The target is an Hpt domain-containing protein from Candidatus Binatus sp.

Target sequence: MSIETASVPAIDMCAITRLAESDELGEQFVTEMIEVFLADLSERVRLIGLQMSHDDRAGIAATAHAVKGSCSHFGAVRLMELSREIEGRVRHEQTDGLRTAIDSMVAETQRVRAALEAYRSSHMRGADG

Starting antibody Fv, with VH and VL each numbered sequentially: VH: QVQLVQSGAEVKKPGSSVKVSCKASGGSFRIQAIHWVRQAPGQGLEWMGGIIAYSGETDYNQRFKGRVTITADESTSTAYMELSSLRSEDTAVYYCARTNTINIHAIQLYYWGQGTLVTVSS VL: DIVMTQTPLSLSVTPGQPASISCRSSQSLDQLDGPGMLHWYLQKPGQSPQLLIYFNPFRYSGVPDRFSGSGSGTDFTLKISRVEAEDVGVYYCMQHNDETATFGQGTKLEIK

Modelled complex:
Amino acid sequence: MSIETASVPAIDMCAITRLAESDELGEQFVTEMIEVFLADLSERVRLIGLQMSHDDRAGIAATAHAVKGSCSHFGAVRLMELSREIEGRVRHEQTDGLRTAIDSMVAETQRVRAALEAYRSSHMRGADG
Amino acid sequence: QVQLVQSGAEVKKPGSSVKVSCKASGGSFRIQAIHWVRQAPGQGLEWMGGIIAYSGETDYNQRFKGRVTITADESTSTAYMELSSLRSEDTAVYYCARTNTINIHAIQLYYWGQGTLVTVSS
Amino acid sequence: DIVMTQTPLSLSVTPGQPASISCRSSQSLDQLDGPGMLHWYLQKPGQSPQLLIYFNPFRYSGVPDRFSGSGSGTDFTLKISRVEAEDVGVYYCMQHNDETATFGQGTKLEIK
């Protein structure tokens, strides 16, 4: 089992804090990035599910490749590693375990979503009481 | 209600440059990639390149051999495409188009500007 | 670079009849460093292009189900099961990967 356990953080809070500190709009900028990223990720999760049901292995690899390319903004290292694994399995025609790898990636997107939503909630709490 | 509004038509001489603007509203200008695609009269579509405004990250079609420069002004939510060393073959309608992603290589063009005709003639 | 070749370049169809447009890539989109994705656009007369099929074969939001995509590797097809008047325009396939994005030459659809 080469995939790390859930004890690995879903996102890098230091990377997010640096984004908020580096921009004049701060938390508004980070909120916009989170919204764009989560909407795109939701579309990718839906798409990879459809591709799996159609046995569209090339599509699976392309979708995983795109998810991998988006992960660095929030330091989503586990999601990036799972996406890389899916792409590699398709590229080397290693289809056994592909379903399990996709399920793991989908579960990790849920962890990433939860972590980003928690960040937004904790940074908007003072405005809404 | 993403909207892209481009600058007006231009007539240029060979050897000069043109800079076309694309003002975006709706969505997130700073984060969602904007791409440029051109269409010569009676011809098909040709991808030119794209930008993500907040980072300045760009991706260019190498067929233009460095003649294209794509920039963004966050304060006005406006992207620009500048094409230099113009030739008659550069006569085309130039479109800006927008993705919904922060990945500049994911080129699904969901929203398009109205196009800008650039005519290059002596 | 990957060349996308469309056939036919023009077709004229009686309303209610099917239409089929082929798109062939010079290299398999299934392969290699940076796999390619395929999309279809429609440019209606006097309009900007609009997304029709994305991540072939999936229809974009609001696109009628008479449009369907198929194919893999090097050979891709867009089908219209029953052509309607609003379907006139030029259809483009388009691929992109990490390095390039390439459109086909276009297929002009007209009503007979």

Every structure and every effect on binding described here comes from computation rather than from an experiment.

The first design models VH S28H, in CDR-H1, and the replacement appears to enhance predicted binding. The small serine only grazes the target's Glu32 and Val36, whereas the histidine ring rests against both. The likely benefit is reach, with a larger side chain covering helical surface that serine leaves open. This design becomes the parent, the best so far and the base for the next replacement.

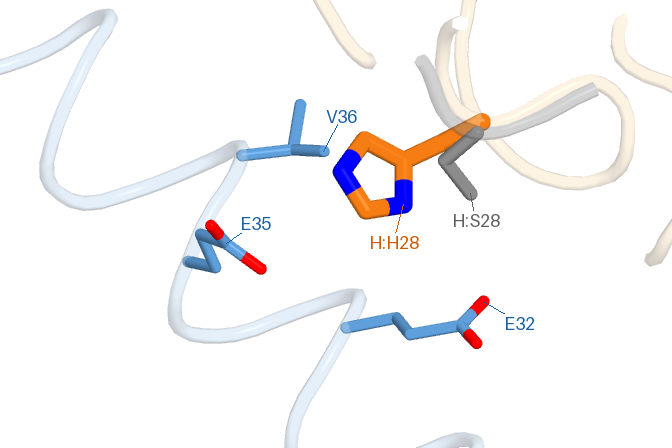
VH S28H beside target Glu32, Glu35 and Val36, with the old side chain in gray, the new one in orange and target residues in blue. Each close-up shows one of several predicted models, with close polar atoms joined by dashes; the text follows the consensus of the predictions, so the two can differ.

The VH Q108E variant, altered in CDR-H3, is predicted to bind the target better than its parent. Glutamine makes only glancing contact with the target's Arg44, while glutamate forms a salt bridge with it. The two side chains are nearly the same size and shape, so the gain probably comes from placing a negative charge opposite a positive one. VH Glu108 joins His28 in the parent.

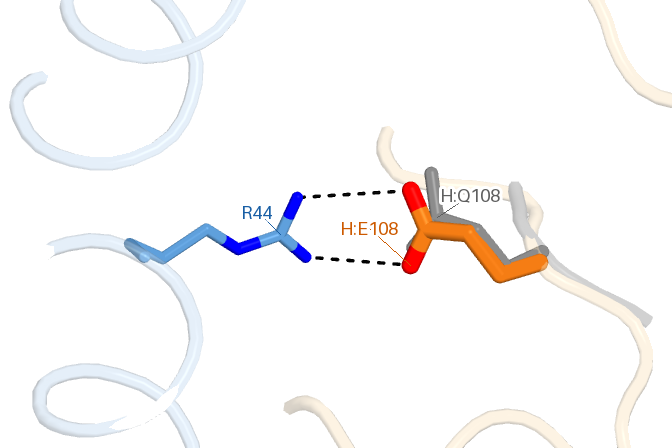
VH Q108E with target Arg44.

For VH Y54E, in CDR-H2, the computed verdict is a setback. Tyrosine lies against the target's Phe29 and hydrogen-bonds to its His73. Glutamate still touches Phe29, but gives up the hydrogen bond and brings a negative charge close to target Asp23. Nearby, VH Arg30 trades its Phe29 contact for a salt bridge with Asp23, and VH Ile102 picks up target Val36 and Phe37. These additions apparently cannot offset the missing ring and the charge repulsion, and the tyrosine stays.

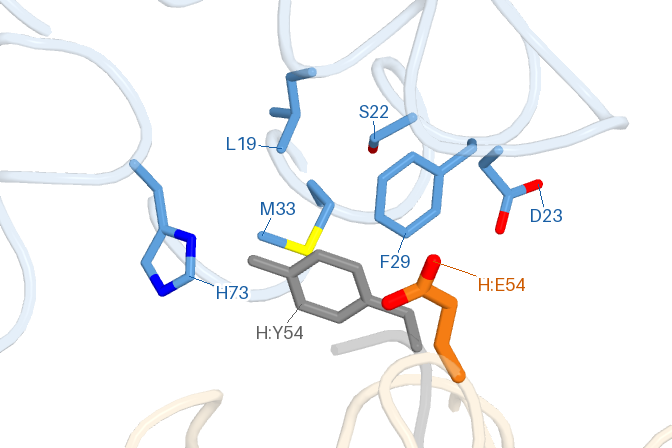
VH Y54E among target residues including Asp23, Phe29, Met33 and His73.

If the binder acquires VH I31V, in CDR-H1, the complex is expected to be about as stable as before. Isoleucine sits against the target's Phe29, Glu32, Met33 and Val36, a mostly hydrophobic helix face. Valine is one carbon smaller but reaches the same residues, which may be why the trim goes unnoticed. The parent keeps isoleucine.

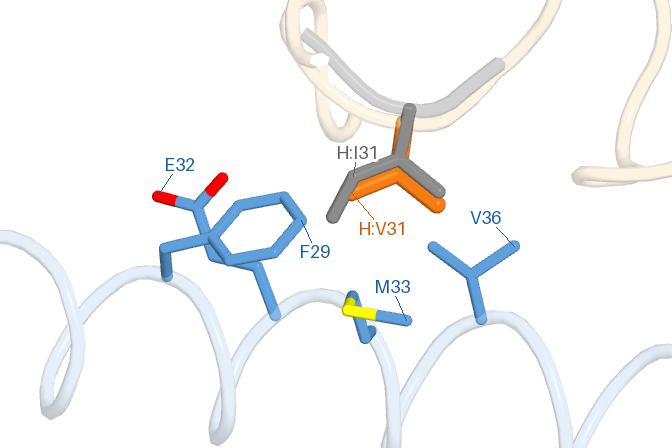
VH I31V with target Phe29, Glu32, Met33 and Val36.

With the parent as the point of comparison, the predicted outcome for VH H28R is a wash. Arginine preserves histidine's packing against target Glu32 and Val36 and adds a salt bridge to Glu35 on the same helix. The shared packing seems to be what counts here. An extra charge pair may only repay the cost of shedding water and ordering a long side chain. Histidine remains.

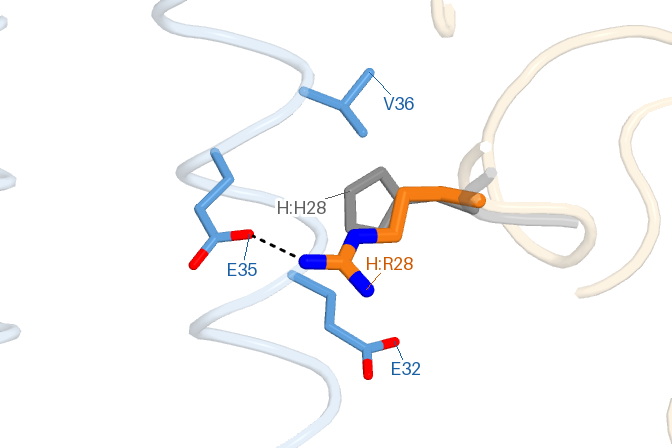
VH H28R beside target Glu32, Glu35 and Val36.

The modeled effect of VH Q32D on binding, judged against the parent, is a large reduction. This CDR-H1 glutamine leans on the target's Val36. With aspartate, the complex cannot be modeled reliably, so there are no new contacts to interpret. A short, charged side chain may be poorly suited to a spot beside valine, or it may disturb the loop, but both ideas are conjecture. The replacement is dropped.

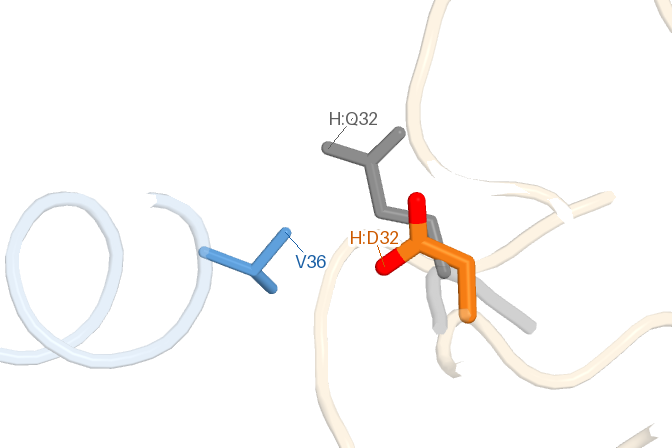
VH Q32D with target Val36.

Modeled next is VL L32Q, in CDR-L1, which appears to leave binding essentially unaffected. Leucine and glutamine both just brush the target's Arg91. Elsewhere, contact with target Leu47 passes from VL Phe58 to the framework residue VL Tyr54. A side chain so lightly engaged can evidently be either greasy or polar, and the parent retains leucine.

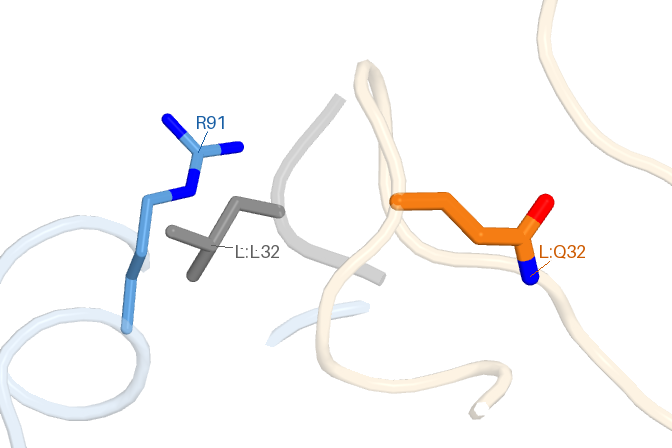
VL L32Q near target Arg91.

The VL F58Y variant, in CDR-L2, is predicted to bind about as well as the parent. Either ring lies across the target's Leu47, Leu50 and Gln51, and tyrosine adds a hydrogen bond to Asp56 in a target loop. That bond may simply replace ones to water, leaving the aromatic packing to do the same work as before. Phenylalanine is kept.

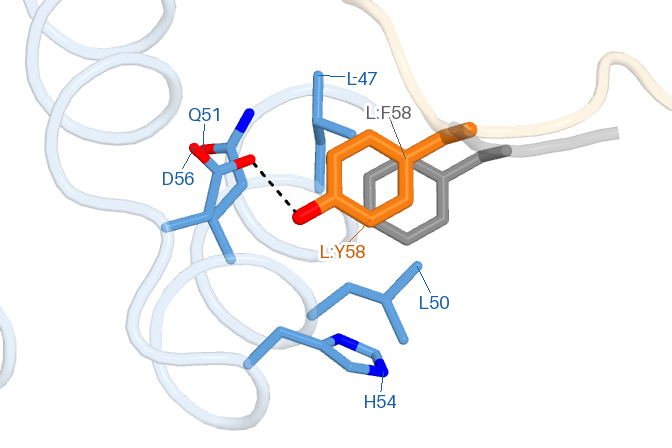
VL F58Y with target Leu47, Leu50, Gln51, His54 and Asp56.

In the predictions, VH I102L amounts to a neutral change. Isoleucine at this CDR-H3 position contacts the target's Met33 and His73. Leucine holds on to His73 but exchanges Met33 for Phe37 and Ser70, while VH Arg30 gains a salt bridge to target Glu32. The surface seems to accept either branching pattern in a hydrophobic side chain of this size. The parent is unchanged.

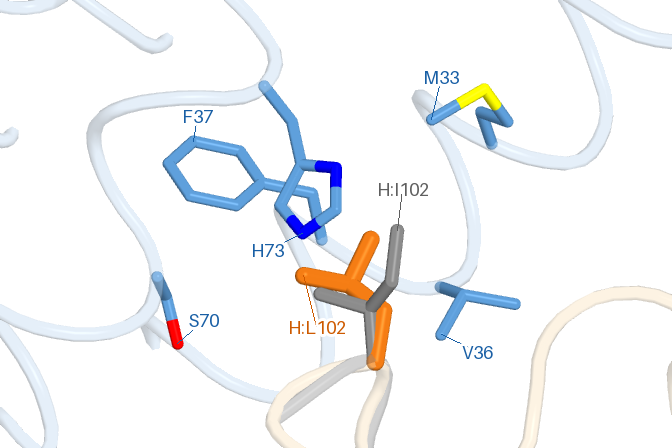
VH I102L among target Met33, Val36, Phe37, Ser70 and His73.

Should the binder take on VH A106W, also in CDR-H3, the complex is expected to be less stable. Alanine scarcely reaches the target's Arg44, whereas tryptophan presses against its Ala62, His65 and Ala66. However, the hydrogen bonds from VH Tyr54 to target His73 and from VH Thr101 to target Asp40 both disappear. The bulky ring plausibly makes room for itself by shifting its neighbors out of position, so added contact need not mean a better fit. Alanine stays.

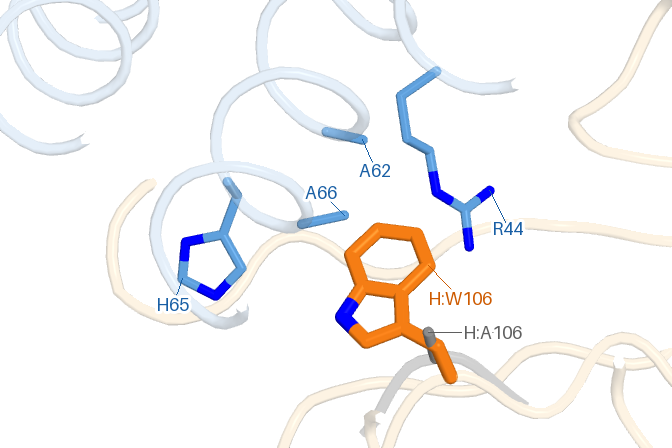
VH A106W with target Arg44, Ala62, His65 and Ala66.

Set against the parent, the computed binding outcome for VH T101S is a draw. Threonine and serine each offer a hydroxyl from CDR-H3, and each hydrogen-bonds to the target's Asp40. With that bond preserved, threonine's extra methyl group looks dispensable. Removing it brings no advantage either, so threonine is retained.

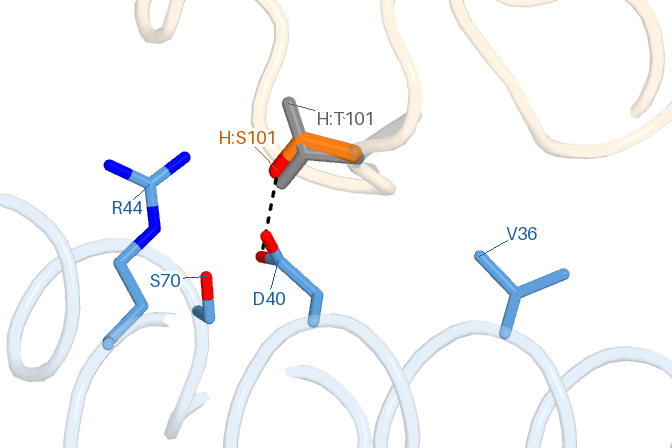
VH T101S with target Val36, Asp40, Arg44 and Ser70.

The predicted effect of VH I31M on binding, relative to the parent, is neutral. Methionine covers the same target residues as isoleucine, namely Phe29, Glu32, Met33 and Val36, and neighboring VH Arg30 gains a salt bridge to target Asp23. Together with the valine result, this suggests a patch that welcomes hydrophobic side chains without demanding one exact shape. Isoleucine again stays.

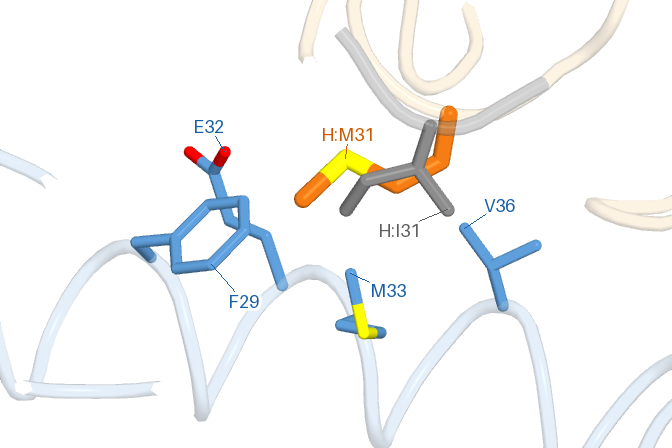
VH I31M beside target Phe29, Glu32, Met33 and Val36.

The next model carries VL N56R, in CDR-L2, and predicted binding appears much the same. Asparagine skims the target's Asp56, and arginine instead skims its Ala58. A positive charge near an aspartate might suggest a salt bridge, but none forms here, although VH Arg30 gains one with target Glu32 elsewhere. The position seems too peripheral for this swap to matter, and it is not carried forward.

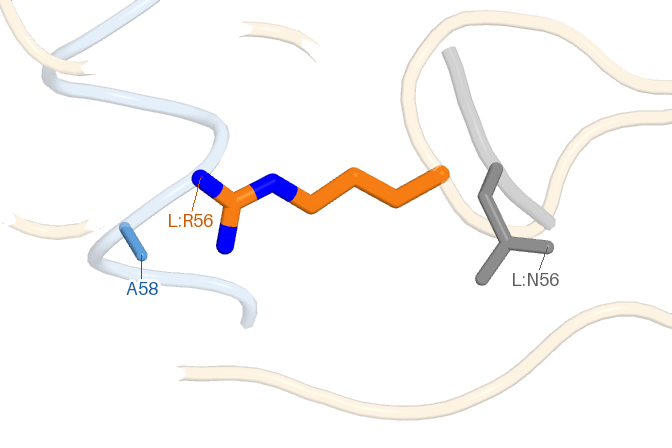
VL N56R near target Ala58.

The VH R30L variant is computed to bind the target about as well as the parent does. Arginine and leucine both rest on target Phe29 from CDR-H1, so arginine's useful part may be its hydrocarbon stem. Leucine cannot make the salt bridges that come and go at this position in other designs, which suggests they contribute little. The parent keeps arginine.

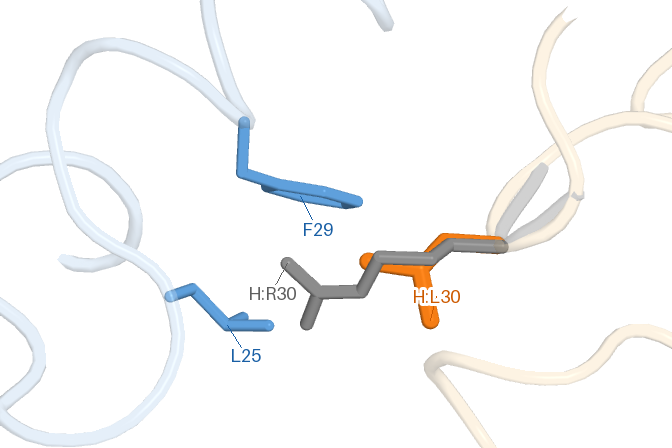
VH R30L with target Leu25 and Phe29.

For VL G34P, in CDR-L1, the prediction is an improvement. Glycine hardly meets the target's His65, while the proline ring packs against it. The rest of the loop adjusts too: VL Asp33 forms a salt bridge with target Arg91, VL Pro35 trades target His65 for Ala58, and VL Met37 gains target Thr63. Proline restricts the backbone where glycine is flexible, so it may both supply a contact and hold the loop in a favorable shape. This design becomes the parent.

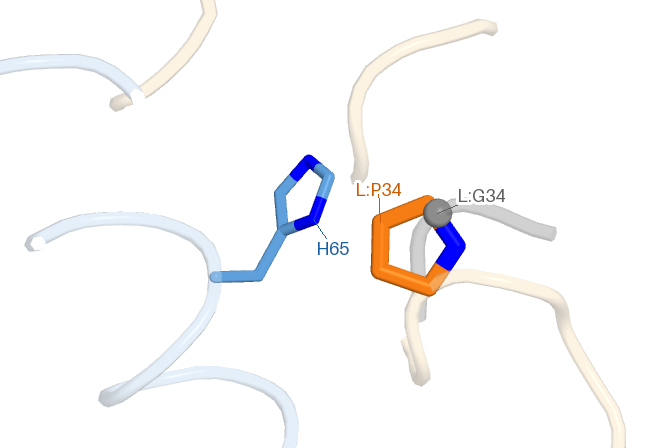
VL G34P with target His65.

Assuming the binder now acquires VL P34R, the complex is predicted to be less stable. Arginine finds no lasting contact with the target, and packing against target His65 falls back to VL Pro35, which lets go of target Ala58 and Ala61. The salt bridge from VL Asp33 to target Arg91 is lost as well, though VL Leu32 settles against that arginine. This reversal suggests that proline's compact, rigid ring matters more than simply having a side chain here. Proline stays.

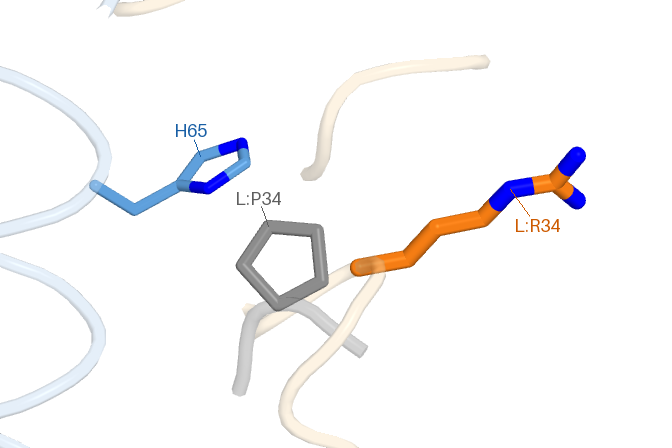
VL P34R with target His65.

Compared with the parent, the modeled binding outcome for VL P35I is a wash. Proline at this CDR-L1 position touches the target's Ala58, Ala61 and Ala62, and isoleucine keeps only Ala58. Meanwhile, VL Leu32 gains a backbone hydrogen bond with target Arg91, and VL Asp33 packs against that arginine but also approaches the like-charged target Glu87. The gains and losses may roughly cancel, and the parent stands.

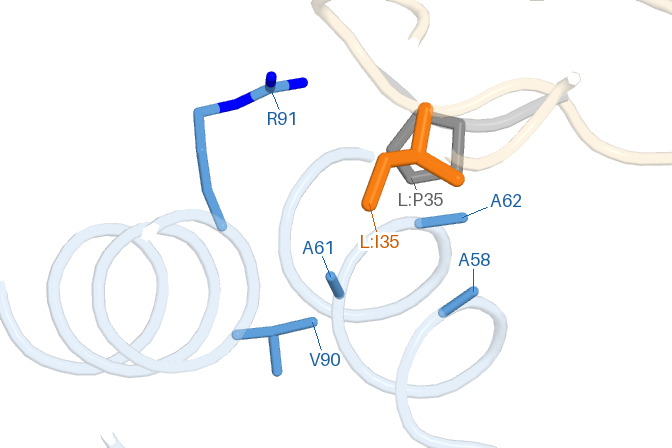
VL P35I among target Ala58, Ala61, Ala62, Val90 and Arg91.

The best design overall combines VH S28H, VH Q108E and VL G34P. Its predicted binding is far better than that of the starting antibody, and its interface is modeled with confidence.

Final sequence: VH: QVQLVQSGAEVKKPGSSVKVSCKASGGHFRIQAIHWVRQAPGQGLEWMGGIIAYSGETDYNQRFKGRVTITADESTSTAYMELSSLRSEDTAVYYCARTNTINIHAIELYYWGQGTLVTVSS VL: DIVMTQTPLSLSVTPGQPASISCRSSQSLDQLDPPGMLHWYLQKPGQSPQLLIYFNPFRYSGVPDRFSGSGSGTDFTLKISRVEAEDVGVYYCMQHNDETATFGQGTKLEIK

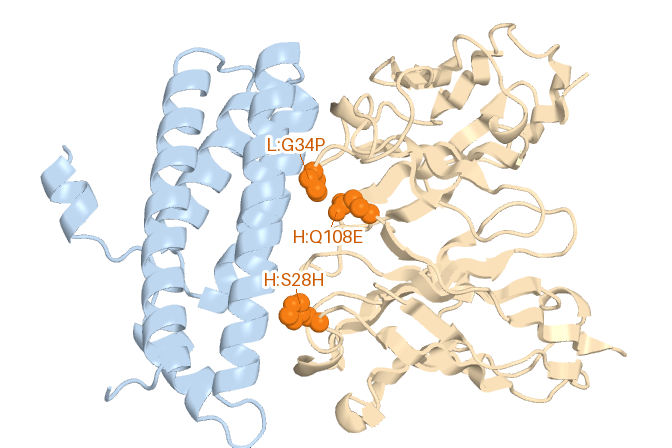
The whole final complex, with the target in pale blue, the binder in pale orange and the side chains that differ from the start as orange spheres.

Against this target, the predictions favor packing along the helix face that bears Phe29, Glu32, Met33 and Val36. VH position 28 does better with histidine or arginine than with serine, VH 31 accepts isoleucine, valine or methionine, and VH 30 takes arginine or leucine. Toward target His73, they favor tyrosine at VH 54 and either isoleucine or leucine at VH 102. The target's charged residues call for matching partners: a hydroxyl at VH 101 for Asp40, and glutamate at VH 108 for Arg44.

On the VL side, the favored design has proline at position 34 against target His65, with VL Asp33 paired to target Arg91. Phenylalanine or tyrosine at VL 58 covers target Leu47 and Leu50. VL Met37, Tyr54, Phe55 and Asp98 also sit in the modeled interface, though no replacement tests them.

The predictions argue against acidic replacements for VH Gln32 and VH Tyr54, a bulky ring at VH 106, and arginine in place of VL Pro34. An extra hydrogen bond or salt bridge on a side chain that already packs well brings no clear benefit. The computed gains all come where a residue that only grazes the target gives way to one that engages it, by size, charge or rigidity, without disrupting the hydrogen bonds around it.